# Shaping a minibinder for a plasmid maintenance killer protein

A tryptophan, with its broad aromatic ring, sits on a strand beside loops and short helices rich in leucine and valine. This patch belongs to our target, the plasmid maintenance system killer from Rhodospirillales.

Target sequence: MINTYKNAKTRKVHETGEPKGSKGLDGERAARVLDILDAADGLNALPVLASYRVHKLKGDRDGQWSITVNLPWTVCFMPTDQGWDDVEITDYHKG

The 92-residue starting minibinder: MTLEDIMKEAKKYIKDEEELDFVENAYELMKIKNGGNEEKGLQAAKQFVLAFKLTGDLDKAFEVYDSGILNFLETGDAEESKKIIEEAAKKL

A model of the two together, with the target as the first chain:
């Protein structure tokens, strides 16, 4: 379950399926990835297929995880006991 | 056999540190999906290394790995999944 979005742009992409100025973002796929994340009740519910590139991040985003939408675009999020915090669509270079 | 052993073998085929991290990630994600099952995690890591060995490219490795890992999740048969990966790699 998504607890918070890091920004309104991410929330609007989820709600509409529109890229909202993120050049090259597949907005419909981003909305589907966000739906998958919102429906997941833990890390064990995340997709295993490699095209999603689900993985734990390191460095400046230590403690976060990412799911690929379409390169270079990813969804980053912070797992908590109660769901996912700071959900963000970003072009993190390792998505 | 340990994850460290698999990582040592992986370094023969995967030189990019960030690409190498996906071997460990395959192990961790498969464990998470299977209640912490160590052997299933190790098999996922081994299957990813095999996929990269056969394709030489991260994106192609993911594609053939996906074919095998879906079978492995369903059946638990690591040898059949490796065979699927090998056959998929031939078609690339």
């Amino acid at each position: 379950m998504i607890n918070t979005y890091k920004n309104a742009k991410t929330r609007k992409v989820h709600e509409t399926g529109e890229p909202k100025g993120s050049k090259g973002l597949d907005g419909e796929r981003a909305a589907r990835v966000l739906d998958i994340l919102d429906a997941a009740d833990g890390l064990n519910a995340l997709p295993v297929l490699a095209s999603y590139r689900v993985h734990k991040l390191k460095g400046d985003r230590d403690g976060q995880w990412s799911i690929t939408v379409n390169l270079p675009w990813t969804v980053c999020f912070m797992p908590t006991d109660q769901g996912w915090d700071d959900v963000e669509i970003t072009d993190y270079h390792k998505g | 056999m340990t994850l460290e052993d698999i990582m040592k073998e992986a370094k023969k085929y995967i030189k990019d540190e960030e690409e190498l991290d996906f071997v460990e990630n395959a192990y961790e994600l498969m464990k998470i999906k299977n209640g912490g099952n160590e052997e299933k995690g190790l098999q996922a890591a081994k299957q990813f290394v095999l996929a990269f060995k056969l394709t030489g490219d991260l994106d192609k490795a993911f594609e053939v790995y996906d074919s095998g890992i879906l079978n492995f999740l369903e059946t638990g048969d690591a040898e059949e999944s490796k065979k699927i990966i090998e056959e998929a790699a031939k078609k690339l």

Every structure and binding outcome here is computed, not measured. Each trial makes one or two swaps in the running best. That is initially the starting design, which has no reliable predicted position on the target.

## 1. D21S and K33I

How do D21S and K33I change affinity for the target? They are predicted to lower it. Both remove a charge from the binder's second helix, but neither design docks convincingly, so no contacts explain the drop.

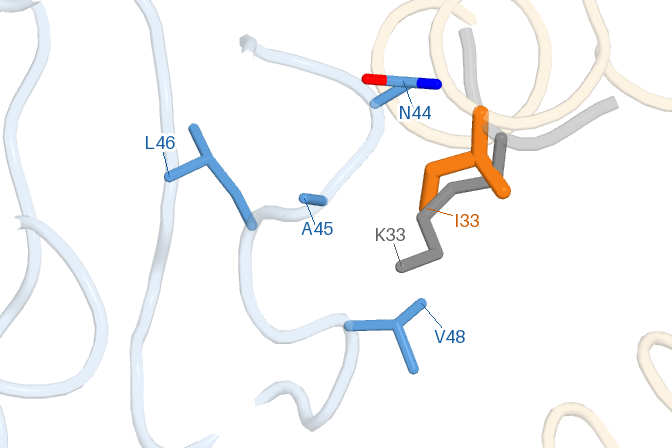
K33I near target N44, A45, L46 and V48, with the old side chain gray, the new one orange and target residues blue. The close-ups each come from a single predicted structure, whose polar contacts are dashed; the text goes by what most predictions agree on, which may be fewer bonds.

## 2. I32L

How would I32L change the interaction? The prediction stays about the same. This second-helix swap only moves a branch in a hydrophobic side chain, and the binder's placement remains uncertain. We keep the starting design.

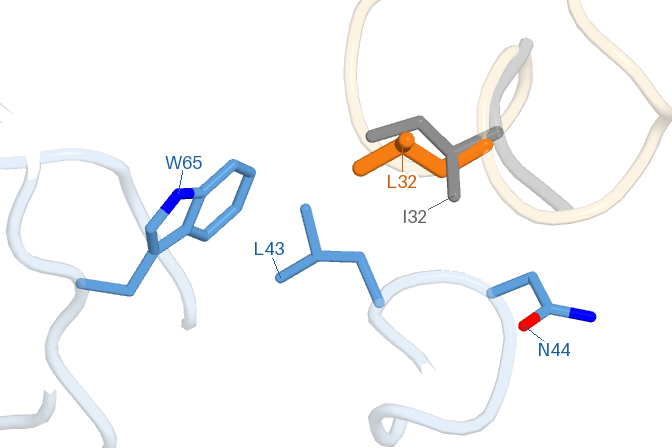
I32L with target L43, N44 and W65.

## 3. K33R and F62M

How do K33R and F62M affect the favourability of binding? It goes up sharply in the prediction, and a credible complex appears.

R33, on the second helix, hydrogen-bonds to the backbone of target L46 and lies against V48. M62, on the fourth, nestles against target A50 and R53. Arginine's branched tip suits backbone carbonyls, and methionine may fit where a rigid ring cannot, though we can't divide the credit. Both swaps enter the running best.

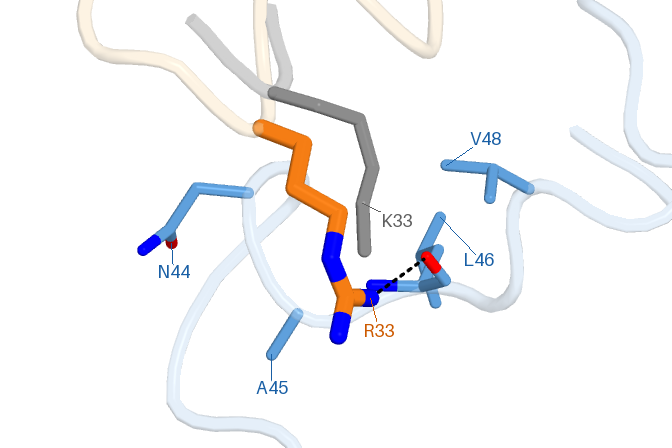
K33R with target N44, A45, L46 and V48.

## 4. L29S and L73K

Do L29S and L73K leave the target bound more firmly? No, much less firmly, according to the prediction. Binder L29 rests on target V48 and V54, and L73 meets V48 from the fourth helix. With serine and lysine there, the docking becomes unreliable, plausibly because those valines lose their hydrophobic cover.

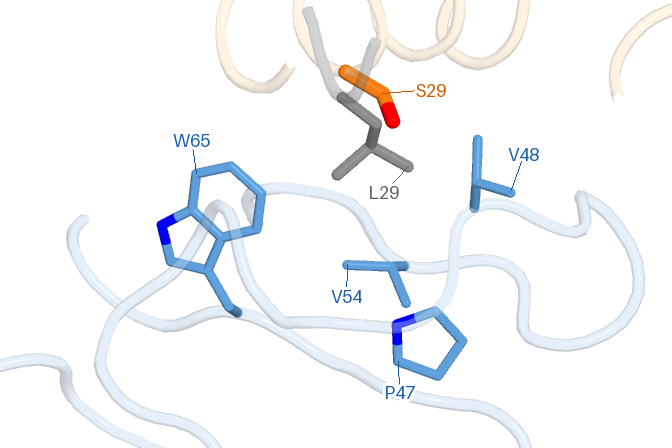
L29S with target P47, V48, V54 and W65.

## 5. R33K and S67A

Is the variant with R33K and S67A a stronger binder? No, it is predicted to be weaker. Lysine retains the contacts with target V48 and the L46 backbone, and also hydrogen-bonds to the N44 backbone. Binder position 67 makes no lasting target contact either way, so the contacts don't account for the loss.

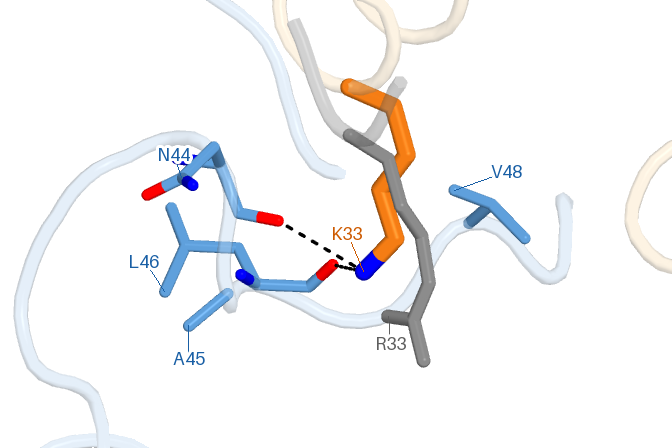
R33K with target N44, A45, L46 and V48.

## 6. D21E and F22H

What do D21E and F22H do to affinity? They are predicted to raise it. Binder D21 forms a salt bridge with target K58, which the longer E21 only grazes. H22 lies against target R53, as F22 does. A more polar ring may suit that charged neighbour, but the contacts offer no clear explanation. Both swaps carry forward.

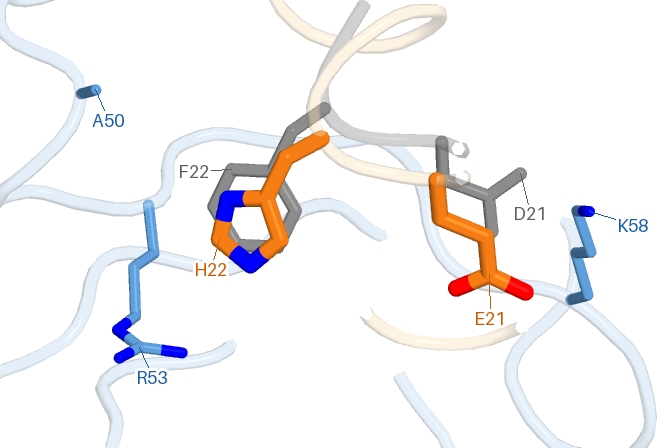
F22H and D21E with target A50, R53 and K58.

## 7. L70F

How would L70F change the interaction? It is expected to weaken it. Both side chains reach target L49 from the fourth helix, so the contact survives. Perhaps the larger, flatter ring fits less comfortably than leucine.

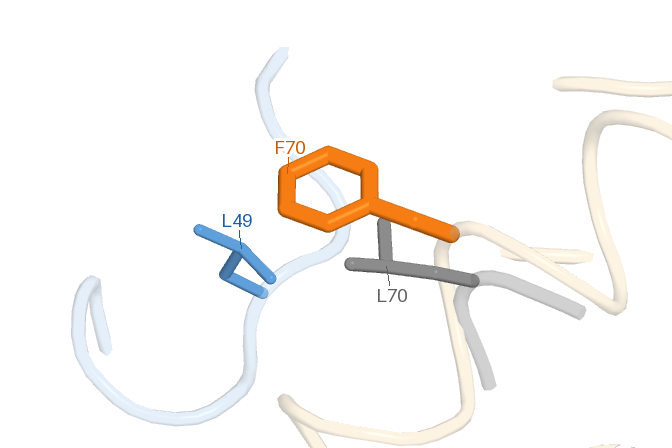
L70F with target L49.

## 8. I32L and F48M

How does binding respond to I32L with F48M? Its computed favourability goes up. Binder I32 touches target L43 and N44, whereas L32 touches L43 and the tryptophan W65, a better chemical match. Position 48, on the binder's third helix, only brushes target A50 before and after.

I32L alone makes little difference in trial 2, but that design has no settled docking. Here either swap could be responsible, and both join the running best.

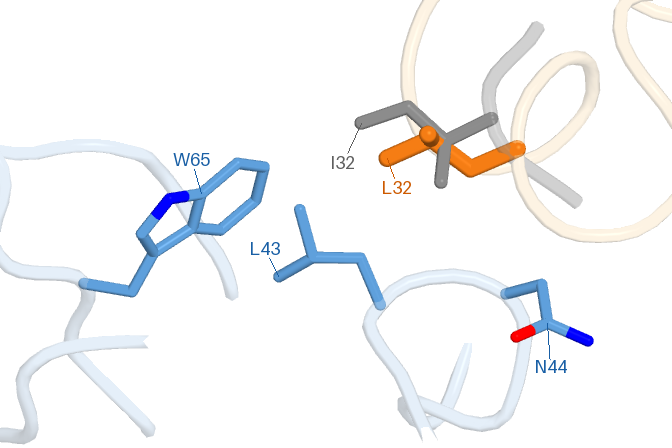
I32L with target L43, N44 and W65.

## 9. E21Y and L73H

Is the target held more firmly with E21Y and L73H? No, the predicted hold is far looser. In the running best, E21 now forms a salt bridge with target K58, and tyrosine trades this for packing against H55. Binder H73 hardly reaches target V48, which leucine covers. A new hydrogen bond from binder N25 to the target's V54 backbone apparently cannot compensate.

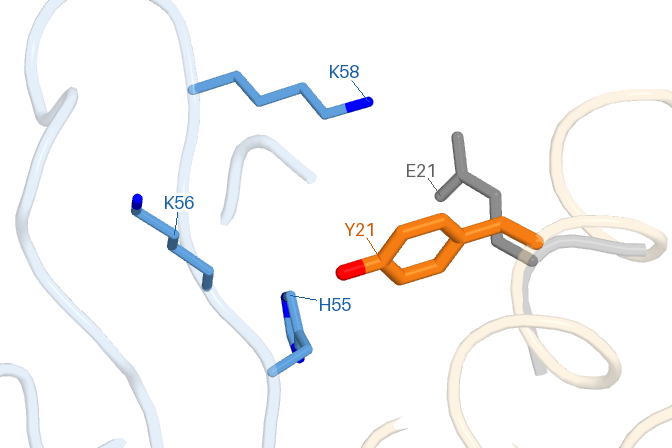
E21Y with target H55, K56 and K58.

## 10. L29F and L32I

Do L29F and L32I make a stronger binder? No, a much weaker one in the prediction. The two leucines cover target V54, L43 and W65, while the variant has no dependable placement. Since I32 is present in earlier docked designs, crowding by F29 is the likelier cause.

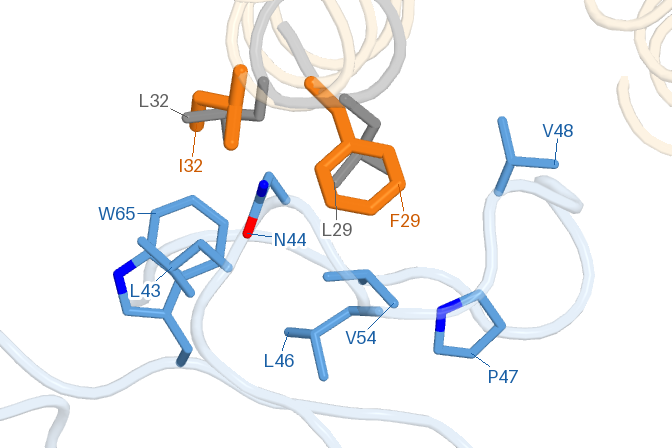
L29F and L32I with target L43, N44, L46, P47, V48, V54 and W65.

## 11. R33N and D66N

How do R33N and D66N change affinity? Predicted affinity falls steeply, and the docking becomes uncertain.

Binder R33 hydrogen-bonds to the backbone of target N44 and L46, probably beyond asparagine's reach. D66, on the fourth helix, sits against target L49 and A50 and hydrogen-bonds to the A50 and S51 backbone and the S51 side chain. A carboxylate suits that cluster of donors, and a neutral amide may serve it less well.

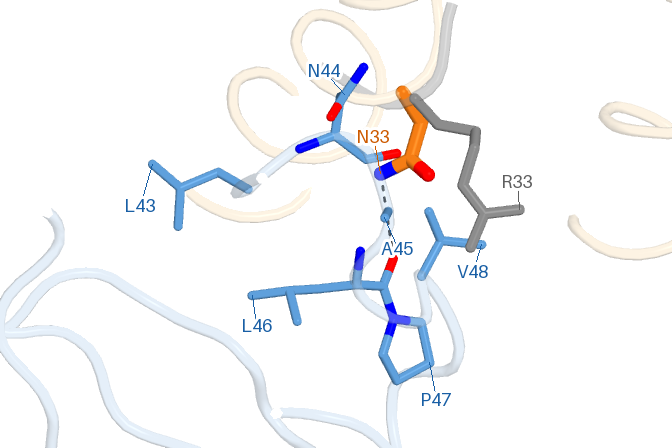
R33N with target L43, N44, A45, L46, P47 and V48.

## 12. E18D and R33W

What would E18D and R33W do to the interaction? They would weaken it greatly, the prediction says. Shortening binder E18 on the second helix loses its salt bridge with target K94. W33 still lies on target V48 but lacks arginine's backbone hydrogen bonds. Either loss could matter.

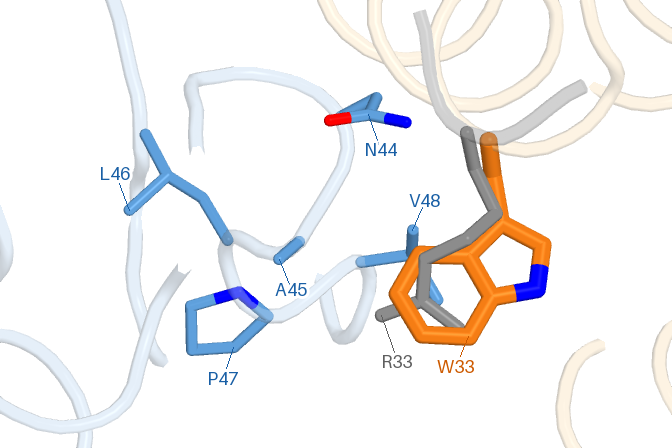
R33W with target N44, A45, L46, P47 and V48.

## 13. N25H

How is the favourability of binding affected by N25H? It rises in the prediction. On the binder's second helix, N25 only skims target V54 and H55, while histidine settles against H55. The ring probably offers a broader packing surface. This single swap earns the credit and enters the running best.

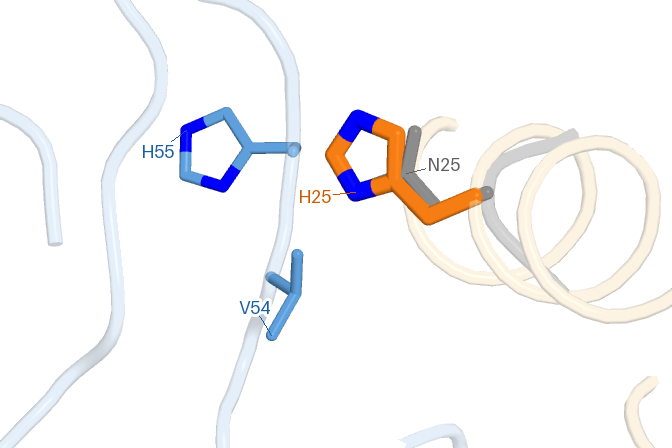
N25H with target V54 and H55.

## 14. R33V and L73M

Do R33V and L73M tighten the hold on the target? No, they are predicted to loosen it greatly. Binder V33 touches target N44 and V48, but its side chain cannot hydrogen-bond. M73 keeps leucine's contact with V48, so suspicion falls mainly on the missing arginine.

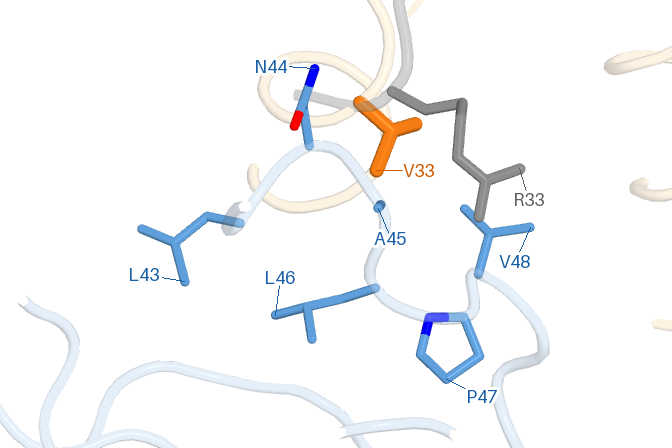
R33V with target L43, N44, A45, L46, P47 and V48.

## 15. H22F and R33M

Is the variant with H22F and R33M stronger? No, its modelled binding is far weaker. Either ring at binder position 22 meets target R53. M33 reaches target N44 and V48 without arginine's backbone hydrogen bonds, suggesting that length and packing are not enough.

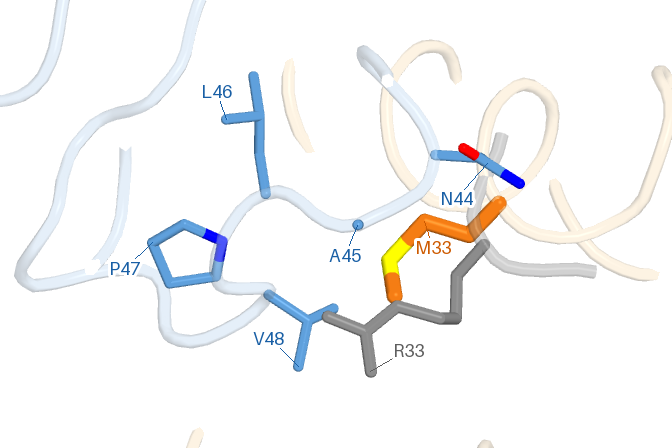
R33M with target N44, A45, L46, P47 and V48.

## 16. M62Q and D66L

How do M62Q and D66L alter affinity? They lower it sharply in the prediction, leaving no trustworthy complex. Glutamine puts a polar group where binder M62 meets target A50 and R53. Leucine cannot replace the hydrogen bonds from binder D66 to target A50 and S51. Both could contribute.

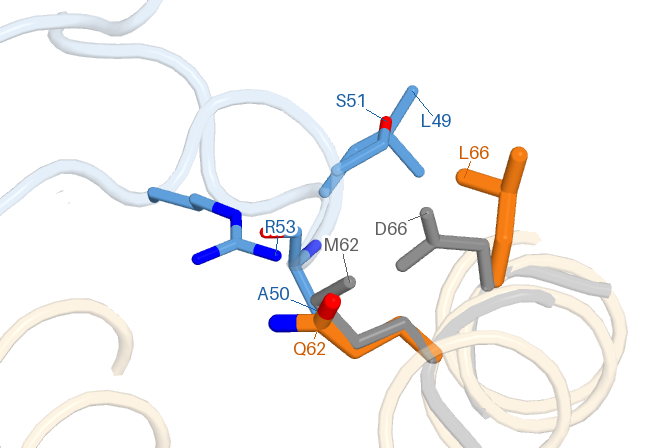
M62Q and D66L laid onto the earlier design's pose, with target L49, A50, S51 and R53.

## 17. R33Q and D66R

How would R33Q and D66R change the interaction? They are expected to weaken it severely, and the binder's placement becomes unclear. Glutamine may fall short of the target backbone at N44 and L46. R66 brings a bulky hydrogen-bond donor to target A50 and S51, which seem to need an acceptor.

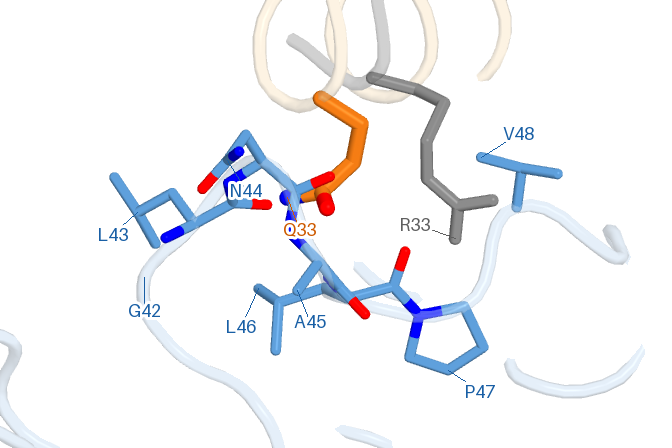
R33Q laid onto the earlier design's pose, with target G42, L43, N44, A45, L46, P47 and V48.

## 18. L29F and D66N

What happens to binding with L29F and D66N? Its computed favourability drops steeply, again without reliable docking. F29 may crowd target V48 and V54, where leucine fits, and N66 removes the charge beside target A50 and S51. Each swap appears in an earlier heavy loss, but neither is tried alone.

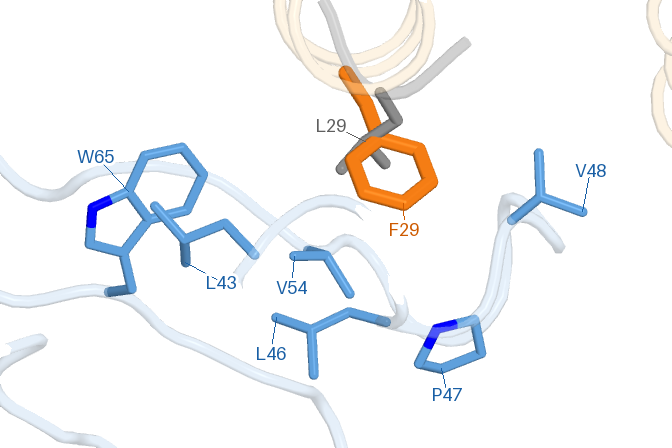
L29F with target L43, L46, P47, V48, V54 and W65.

## What this target wants

The overall best comes from trial 13 and carries D21E, F22H, N25H, I32L, K33R, F48M and F62M. It has a confidently modelled interface and is predicted to bind far better than the start.

Final sequence: MTLEDIMKEAKKYIKDEEELEHVEHAYELMKLRNGGNEEKGLQAAKQMVLAFKLTGDLDKAMEVYDSGILNFLETGDAEESKKIIEEAAKKL

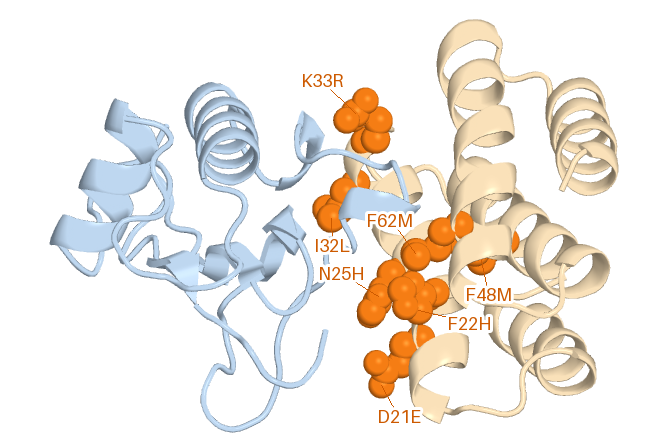
The final complex, with the target pale blue, the binder pale orange and side chains that differ from the start as orange spheres.

The predictions favour two polar anchors on the binder: R33, for the target backbone at N44 and L46, and D66, a compact acceptor for target A50 and S51. Every replacement of either fares worse, though always alongside a second swap.

Around these, they favour flexible hydrophobic side chains. Binder L29, M30 and L73 surround target V48, with L29 also covering V54. Binder L32 meets target L43 and W65, L70 meets L49, and M62 joins the aromatic Y65 at A50.

At the charged and polar edge, the favoured design sets binder H25 against target H55 and H22 against R53. Its acidic E18 and D59 form salt bridges with target K94 and R53, respectively, though D59 is never varied.

The predictions argue against phenylalanine at binder position 70 and, less directly, against phenylalanine at 29 or polar side chains at 29, 62 and 73. Above all, they discourage giving up the anchors' hydrogen bonds for packing alone.